A nanobody against a PKD domain-containing protein from Angustibacter

A histidine in a loop just beyond a helix marks this site on the target, a PKD domain-containing protein from Angustibacter. The structures and binding effects described here are all computed, and none has been measured.

Target sequence: MTRALVQRAFRELHFAHPQVHVQPEGNVTLVNLPTYYEVRWPTAGFQPGEVATVRLLGRTVRVRPRAVSYTYRFGDGSRLGPTSDAGGPYPTGRVRHTYERTGDLPVSIEATYTGDYQLGGGNWEPIDVSVPITGDAVTVEVRQARARLEAASR

Starting nanobody: QVQLVESGGGLVQAGGSLRLSCAASGITSSIKHMGWYRQAPGKERELVAGIVVGSGLTYYADSVKGRFTISRDNAKNTVYLQMNSLKPEDTAVYYCAAYLGLYSNKGYWGQGTQVTVSS

Computed backbone of the complex, before any changes:
Amino acid sequence: MTRALVQRAFRELHFAHPQVHVQPEGNVTLVNLPTYYEVRWPTAGFQPGEVATVRLLGRTVRVRPRAVSYTYRFGDGSRLGPTSDAGGPYPTGRVRHTYERTGDLPVSIEATYTGDYQLGGGNWEPIDVSVPITGDAVTVEVRQARARLEAASR
Amino acid sequence: QVQLVESGGGLVQAGGSLRLSCAASGITSSIKHMGWYRQAPGKERELVAGIVVGSGLTYYADSVKGRFTISRDNAKNTVYLQMNSLKPEDTAVYYCAAYLGLYSNKGYWGQGTQVTVSS
Repeated sequence: MTRALVQRAFRELHFAHPQVHVQPEGNVTLVNLPTYYEVRWPTAGFQPGEVATVRLLGRTVRVRPRAVSYTYRFGDGSRLGPTSDAGGPYPTGRVRHTYERTGDLPVSIEATYTGDYQLGGGNWEPIDVSVPITGDAVTVEVRQARARLEAASR
Repeated sequence: QVQLVESGGGLVQAGGSLRLSCAASGITSSIKHMGWYRQAPGKERELVAGIVVGSGLTYYADSVKGRFTISRDNAKNTVYLQMNSLKPEDTAVYYCAAYLGLYSNKGYWGQGTQVTVSS
């Protein structure tokens, strides 16, 4: 059993794709209003920290994925990352973005996975490979603030 | 389009065995993973076992290692889950799933089959 064989298997595993969670809820925000983003993990695939048992050449290897960084793409050409910050809710979350123009914008998160492996109840050893996984984009609708609407009516 | 049909669920005593089957039909040439998920009452759906189409790599949740075995019949586009040494905590609805790529959330699901393990 070689590290290279474990690395090849690791690249084929079904990892959970990072989901974008948006505040305000409902994915509608305003120009000049900070929008808060957070990574959420679906149940499809192996999540970070979830041990998978893999069969390789009739042997059993335990694999433990880790998400080591995130890149946020905010849909307006801007991004944040790579960062270790998985975000959080209003008001304390540190992953925030303020839009300057209206539109329907695709927002996505890329997580970079690495992991550890274990043979025969031995120590956990680094796999020493990285797998970037981009989750599905969500649409964030950016609208004008009410004050701008008042000015336009004049 | 992919359709998945599960069979083989039922009631079994703890320590017993069941074999689940899932037949895939439709446009199956793009499937990269096939596998099984389960959902117990009040819990989120969880991955149980999977197989990579082509390489034949199999993988399992740690909770079922050594007890469950996934296999695939390439000629019939059918996957099987042999469940041995069943425990009451294995009680759930078991769903077959198929995914089109290693990095894709695009997936297809069967209707589910109930597995009940009595003590």

Numbering runs sequentially along each chain and follows no antibody scheme. At the start, that histidine, target H14, touches binder H33 in CDR1, Y59 in CDR2 and Y99 in CDR3. CDR2 also meets E12 on the target helix, while binder T58 and Y60 pair their backbones with a target strand at R55 and T53. The nanobody framework covers the target loop from T43 to F46.

1. Y99->Q + Y103->F, both in CDR3, is predicted to bind much more weakly than the starting design, which remains the current lead. Glutamine still lies against target H14, but F103 loses the tyrosine's packing with target I133 and only grazes H17, T134 and D136. Binder Y59 also leaves H14. Loosened packing may explain the loss, though neither mutation can be blamed separately.

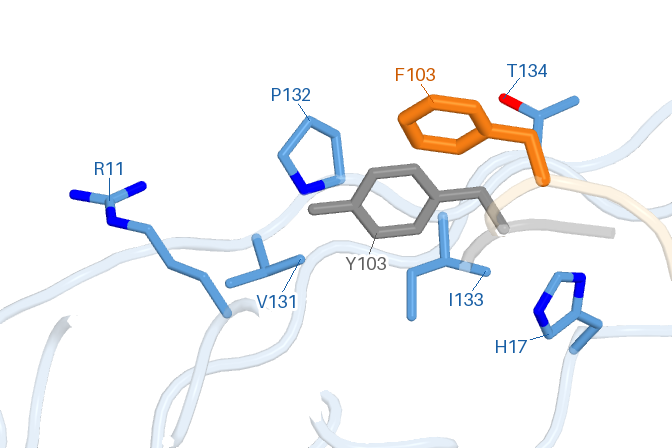
Y103->F near target H17, I133 and T134, with the old side chain in gray, the new one in orange and target residues in blue. In every panel, a dashed line is a polar contact in that particular model; only those that persist from model to model count as bonds in the text.

2. L57->P + S104->D, in CDR2 and CDR3, is also predicted to bind far more weakly. In the current lead, L57 rests on a hydrophobic patch of target A9, V54 and L56, while S104 brushes target H17. The candidate cannot be placed reliably, so its contacts are unknown. Proline could disturb both the packing and the neighbouring backbone pairing.

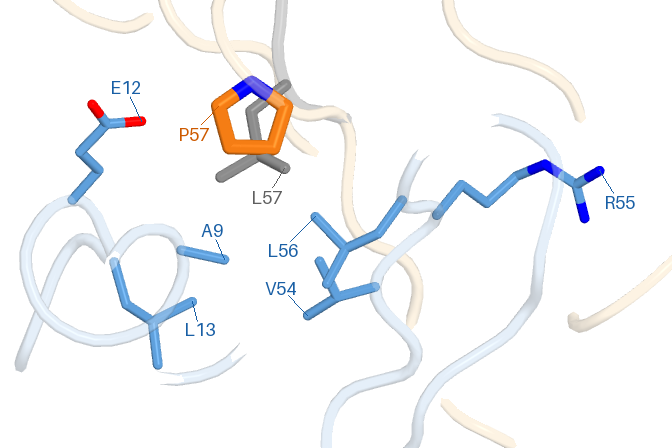
L57->P beside target A9, V54 and L56.

3. With Y99->R in CDR3, the nanobody is predicted to bind more tightly and becomes the current lead. Arginine lies against target H14 as tyrosine did, but hydrogen bonds appear elsewhere: binder Y37 trades the target G45 backbone for H14, Y103 reaches the target R11 backbone, and N105 reaches target D136. The benefit may therefore be indirect.

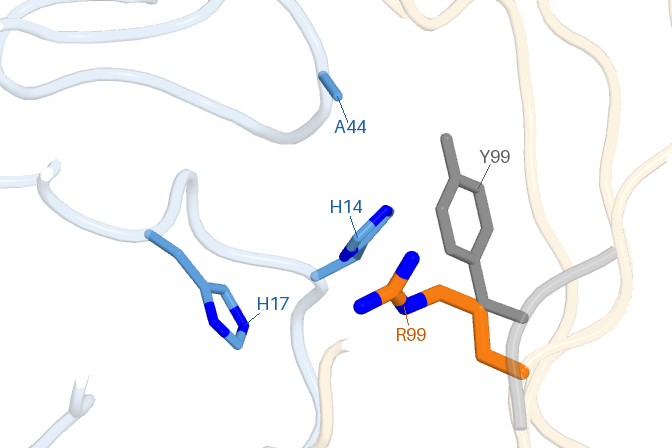
Y99->R with target H14, H17 and A44.

4. Y103->R, further along CDR3, is predicted to bind more tightly again and is carried forward. Arginine gives up the tyrosine's contacts with target R11 but keeps those with V131 and I133. Its long aliphatic stem can cover hydrophobic surface, which makes the exchange plausible, although these contacts do not explain the gain.

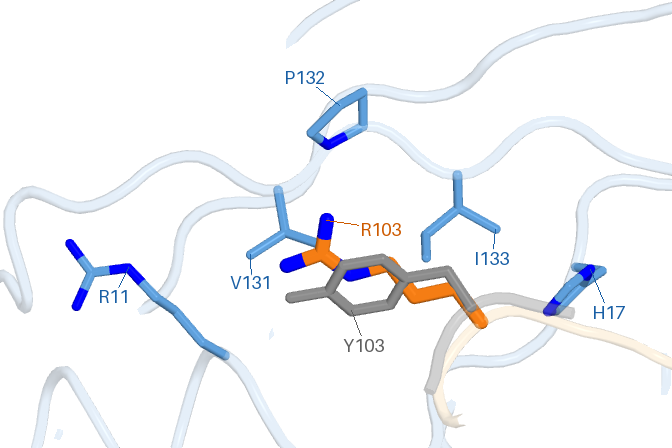
Y103->R among target R11, V131 and I133.

5. Y59->L in CDR2 gives a candidate predicted to bind more weakly than the current lead. Tyrosine spans target L13, H14 and F46, whereas leucine exchanges H14 for A52 and V54. Binder R45 and L47 also lose their backbone hydrogen bonds to target T43. The aromatic ring seems to bridge the target's loops in a way that leucine cannot.

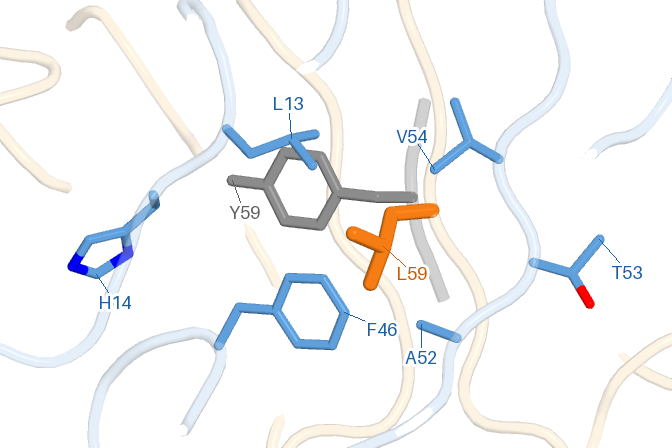
Y59->L with target L13, H14, F46, A52 and V54.

6. The pair S55->K + N105->Y, in CDR2 and CDR3, is predicted to bind much more weakly. Lysine touches target E12 without the serine's hydrogen bond, and no salt bridge forms despite their opposite charges. Tyrosine lies against target H14 and H17 but lacks the asparagine's bond to D136. Trading polar bonds for simple contact is a likely cost, and framework bonds to target H14 and T43 go too.

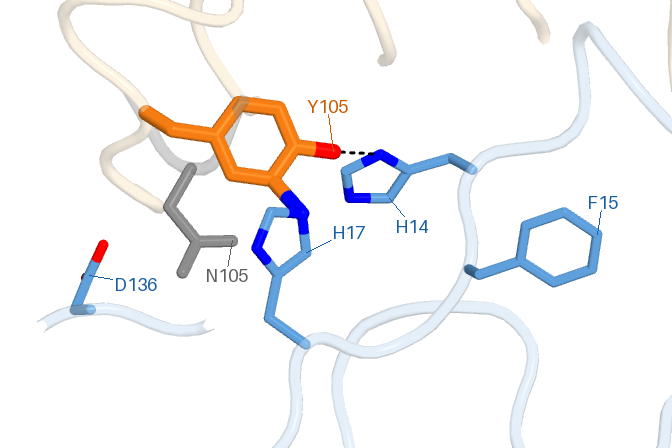
N105->Y near target H14, H17 and D136.

7. S104->G in CDR3 is predicted to bind more weakly. Either residue only skims target H17, so direct contact offers no explanation. Elsewhere, some contacts form while binder L47 loses its backbone bond to target T43 and L57 leaves target L56. Serine may help set the shape of the loop.

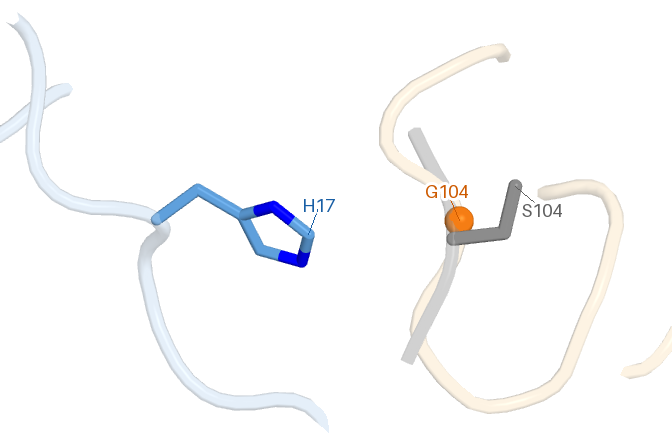
S104->G beside target H17.

8. For T58->N in CDR2, predicted binding is essentially unchanged, and the current lead stands. Both residues hold target R55 through a hydrogen bond between backbones, which either side chain can support.

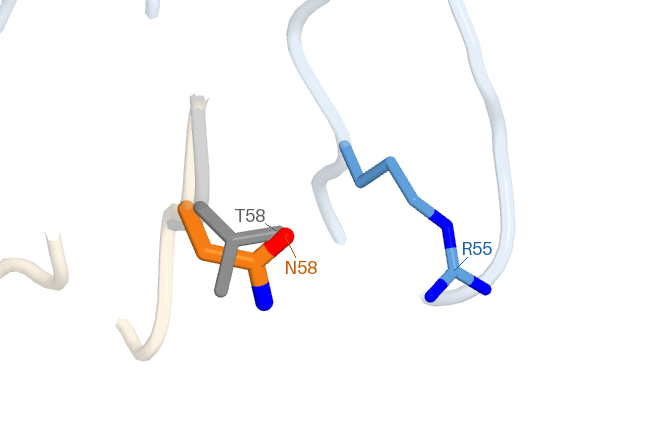
T58->N beside target R55.

9. R103->F + N105->S, both in CDR3, is predicted to bind far more weakly. Serine preserves the hydrogen bond to target D136 but loses the packing against H17. Phenylalanine finds no stable contact where arginine covered target V131 and I133. The two effects cannot be separated, but a hydrophobic side chain evidently need not settle on a nearby hydrophobic patch.

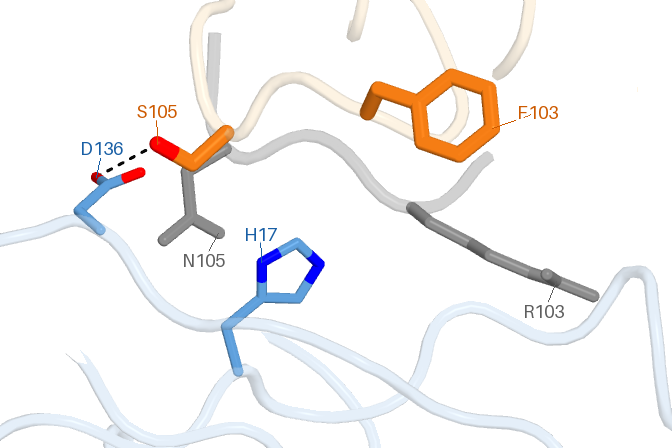
R103->F + N105->S near target H17 and D136, with the old binder laid onto the new pose.

10. S55->A in CDR2 yields a candidate predicted to bind much more weakly. Removing the hydroxyl removes the hydrogen bond to target E12, leaving alanine in faint contact with R8, E12 and L56. So large an effect from so small a mutation suggests that this bond helps anchor CDR2.

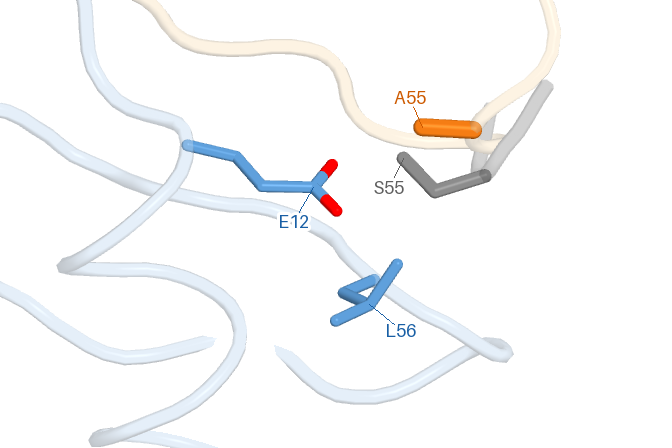
S55->A with target E12 and L56.

11. S55->Y is likewise predicted to bind far more weakly. Tyrosine carries its hydroxyl much farther from the backbone, and it bonds to target R8 while merely resting against E12. Binder V52 also loses contact with E12. A hydrogen bond to a different partner appears to be a poor substitute.

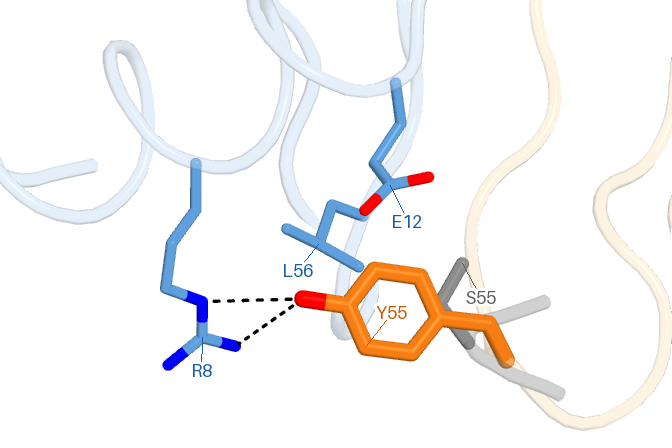
S55->Y with target R8, E12 and L56.

12. With S104->K in CDR3, the nanobody is predicted to bind more weakly. Lysine, like serine, hardly meets target H17. Binder H33 gains contacts from target E12 to H14, but L47 loses its bond to target T43 and L57 its hold on target L56. Glycine brings those same losses, which points to an indirect role for serine in seating the binder.

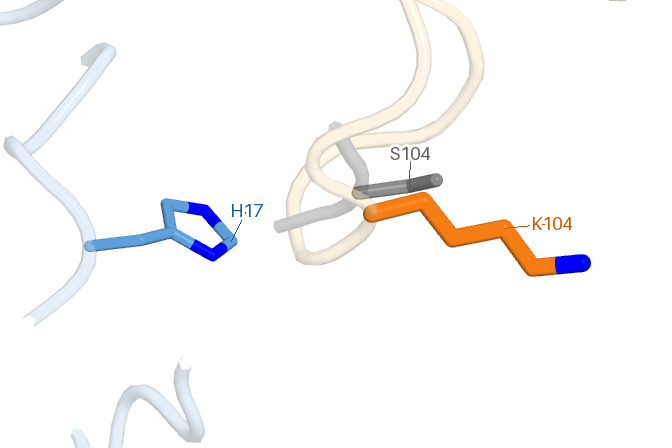
S104->K beside target H17.

13. S55->H in CDR2 is predicted to bind more weakly. Histidine retains the hydrogen bond to target E12, which may be why it costs less than alanine or tyrosine. The contacts leave the remaining loss unexplained, though the ring's bulk could contribute.

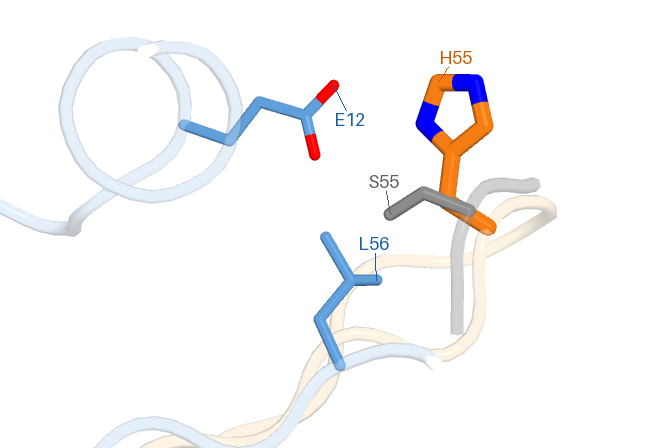
S55->H with target E12 and L56.

14. The CDR3 mutation N105->W gives a candidate predicted to bind more weakly. Tryptophan stays against target H17 but forfeits the hydrogen bond to D136. Its large ring finds no new partner, so it probably brings little to offset the lost bond.

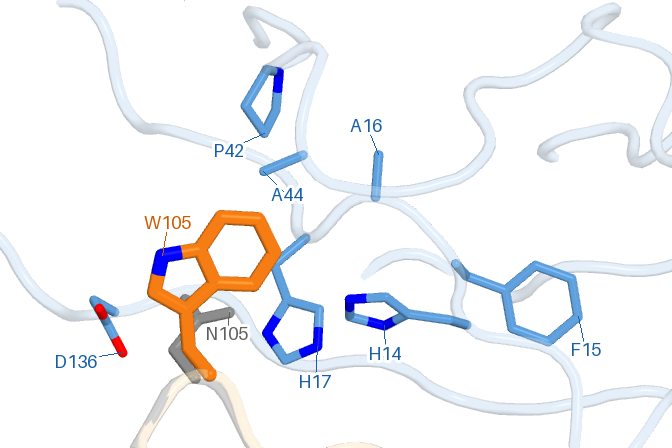
N105->W among target H14, H17 and D136.

15. H33->K + T58->E, in CDR1 and CDR2, is predicted to bind more tightly and becomes the current lead. Binder H33 by now only grazes target H14, whereas lysine donates hydrogen bonds to H14 and to the backbones of E12 and L13. Glutamate keeps the backbone pairing with target R55 and adds packing and a salt bridge to it. Binder N105 also bonds to H14, while Y37 and R99 cease to. Both mutations look complementary to the target, but neither is tested alone.

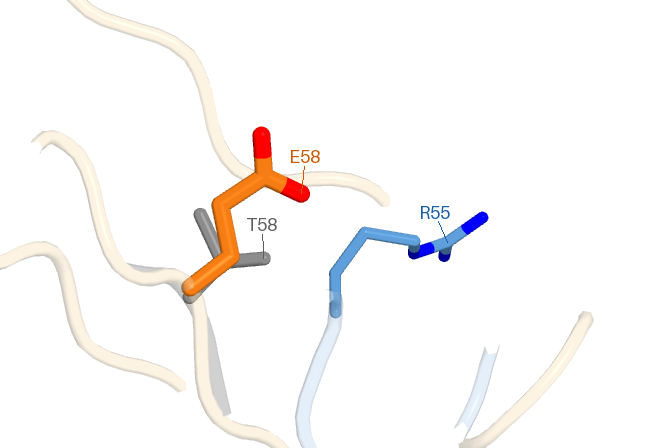
T58->E beside target R55.

16. S55->R + N105->Y, in CDR2 and CDR3, is predicted to bind more weakly than this new lead. Arginine replaces the serine's hydrogen bond with a salt bridge to target E12. Tyrosine drops the asparagine's bond to target H14, spreads as far as P42 and A44, and bonds to the F15 and H17 backbones. Meanwhile binder K33 loses its bond to target L13, and V52 and L57 leave target E12 and V54, respectively. The bulkier pair may win its new contacts at the expense of better ones.

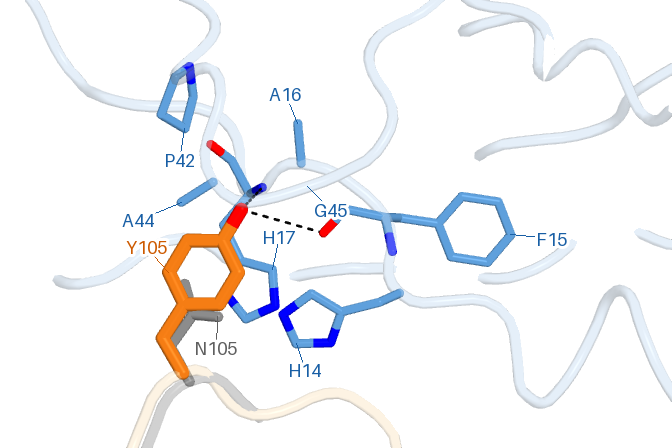
N105->Y among target H14, F15, H17, P42 and A44.

17. S55->T + R99->Q, in CDR2 and CDR3, is predicted to bind about as tightly as the current lead, which is retained. Threonine keeps a hydroxyl near the backbone, bonding to target E12 and packing against it, while glutamine touches target H14 as arginine does. Both seem tolerated here, although opposing effects could cancel.

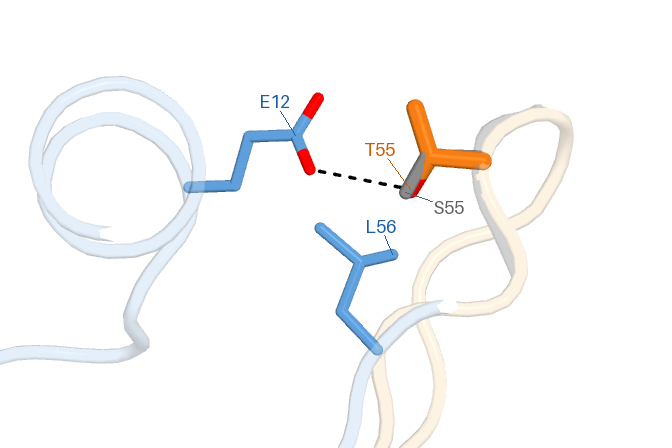
S55->T with target E12 and L56.

The best design overall is candidate 15, which carries H33->K + T58->E + Y99->R + Y103->R. It is predicted to bind much more tightly than the starting nanobody, and its interface is modelled with confidence.

Final nanobody: QVQLVESGGGLVQAGGSLRLSCAASGITSSIKKMGWYRQAPGKERELVAGIVVGSGLEYYADSVKGRFTISRDNAKNTVYLQMNSLKPEDTAVYYCAARLGLRSNKGYWGQGTQVTVSS

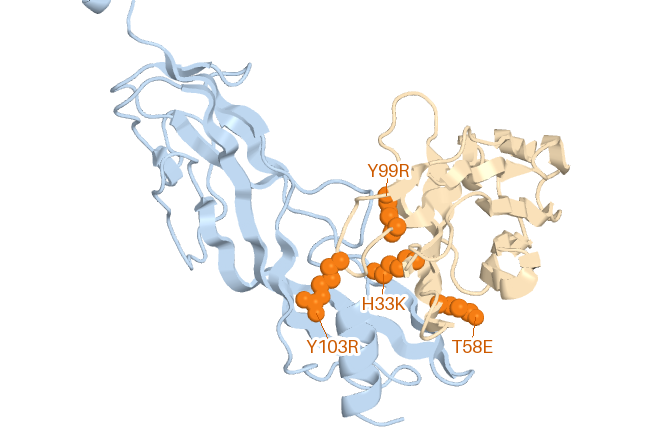
The final complex, with the target in pale blue, the binder in pale orange and the side chains that differ from the start as orange spheres.

The predictions favor a binder that surrounds target E12 to H14 while pairing with the strand at T53 and R55. Binder position 55 is best served by a small hydroxyl side chain bonded to target E12: serine, or apparently threonine. Around target H14, tyrosine is preferred to leucine at binder position 59, and arginine to tyrosine at 99, although the charge there may be dispensable. Lysine at 33 and glutamate at 58 are favored as a pair, facing the target's backbone carbonyls and R55, respectively.

In CDR3, the models prefer arginine at 103 over target V131 and I133, serine at 104, and a compact, hydrogen-bonding asparagine at 105. They also retain binder L57 on its hydrophobic patch, the framework against target T43 to F46, and the salt bridge from binder D62 to target R62. They argue against alanine or bulky residues at 55, large aromatics at 105, and treating 104 as free to vary because it makes so little contact. Proline at 57 and phenylalanine at 103 also deserve caution, though each appears only alongside another mutation.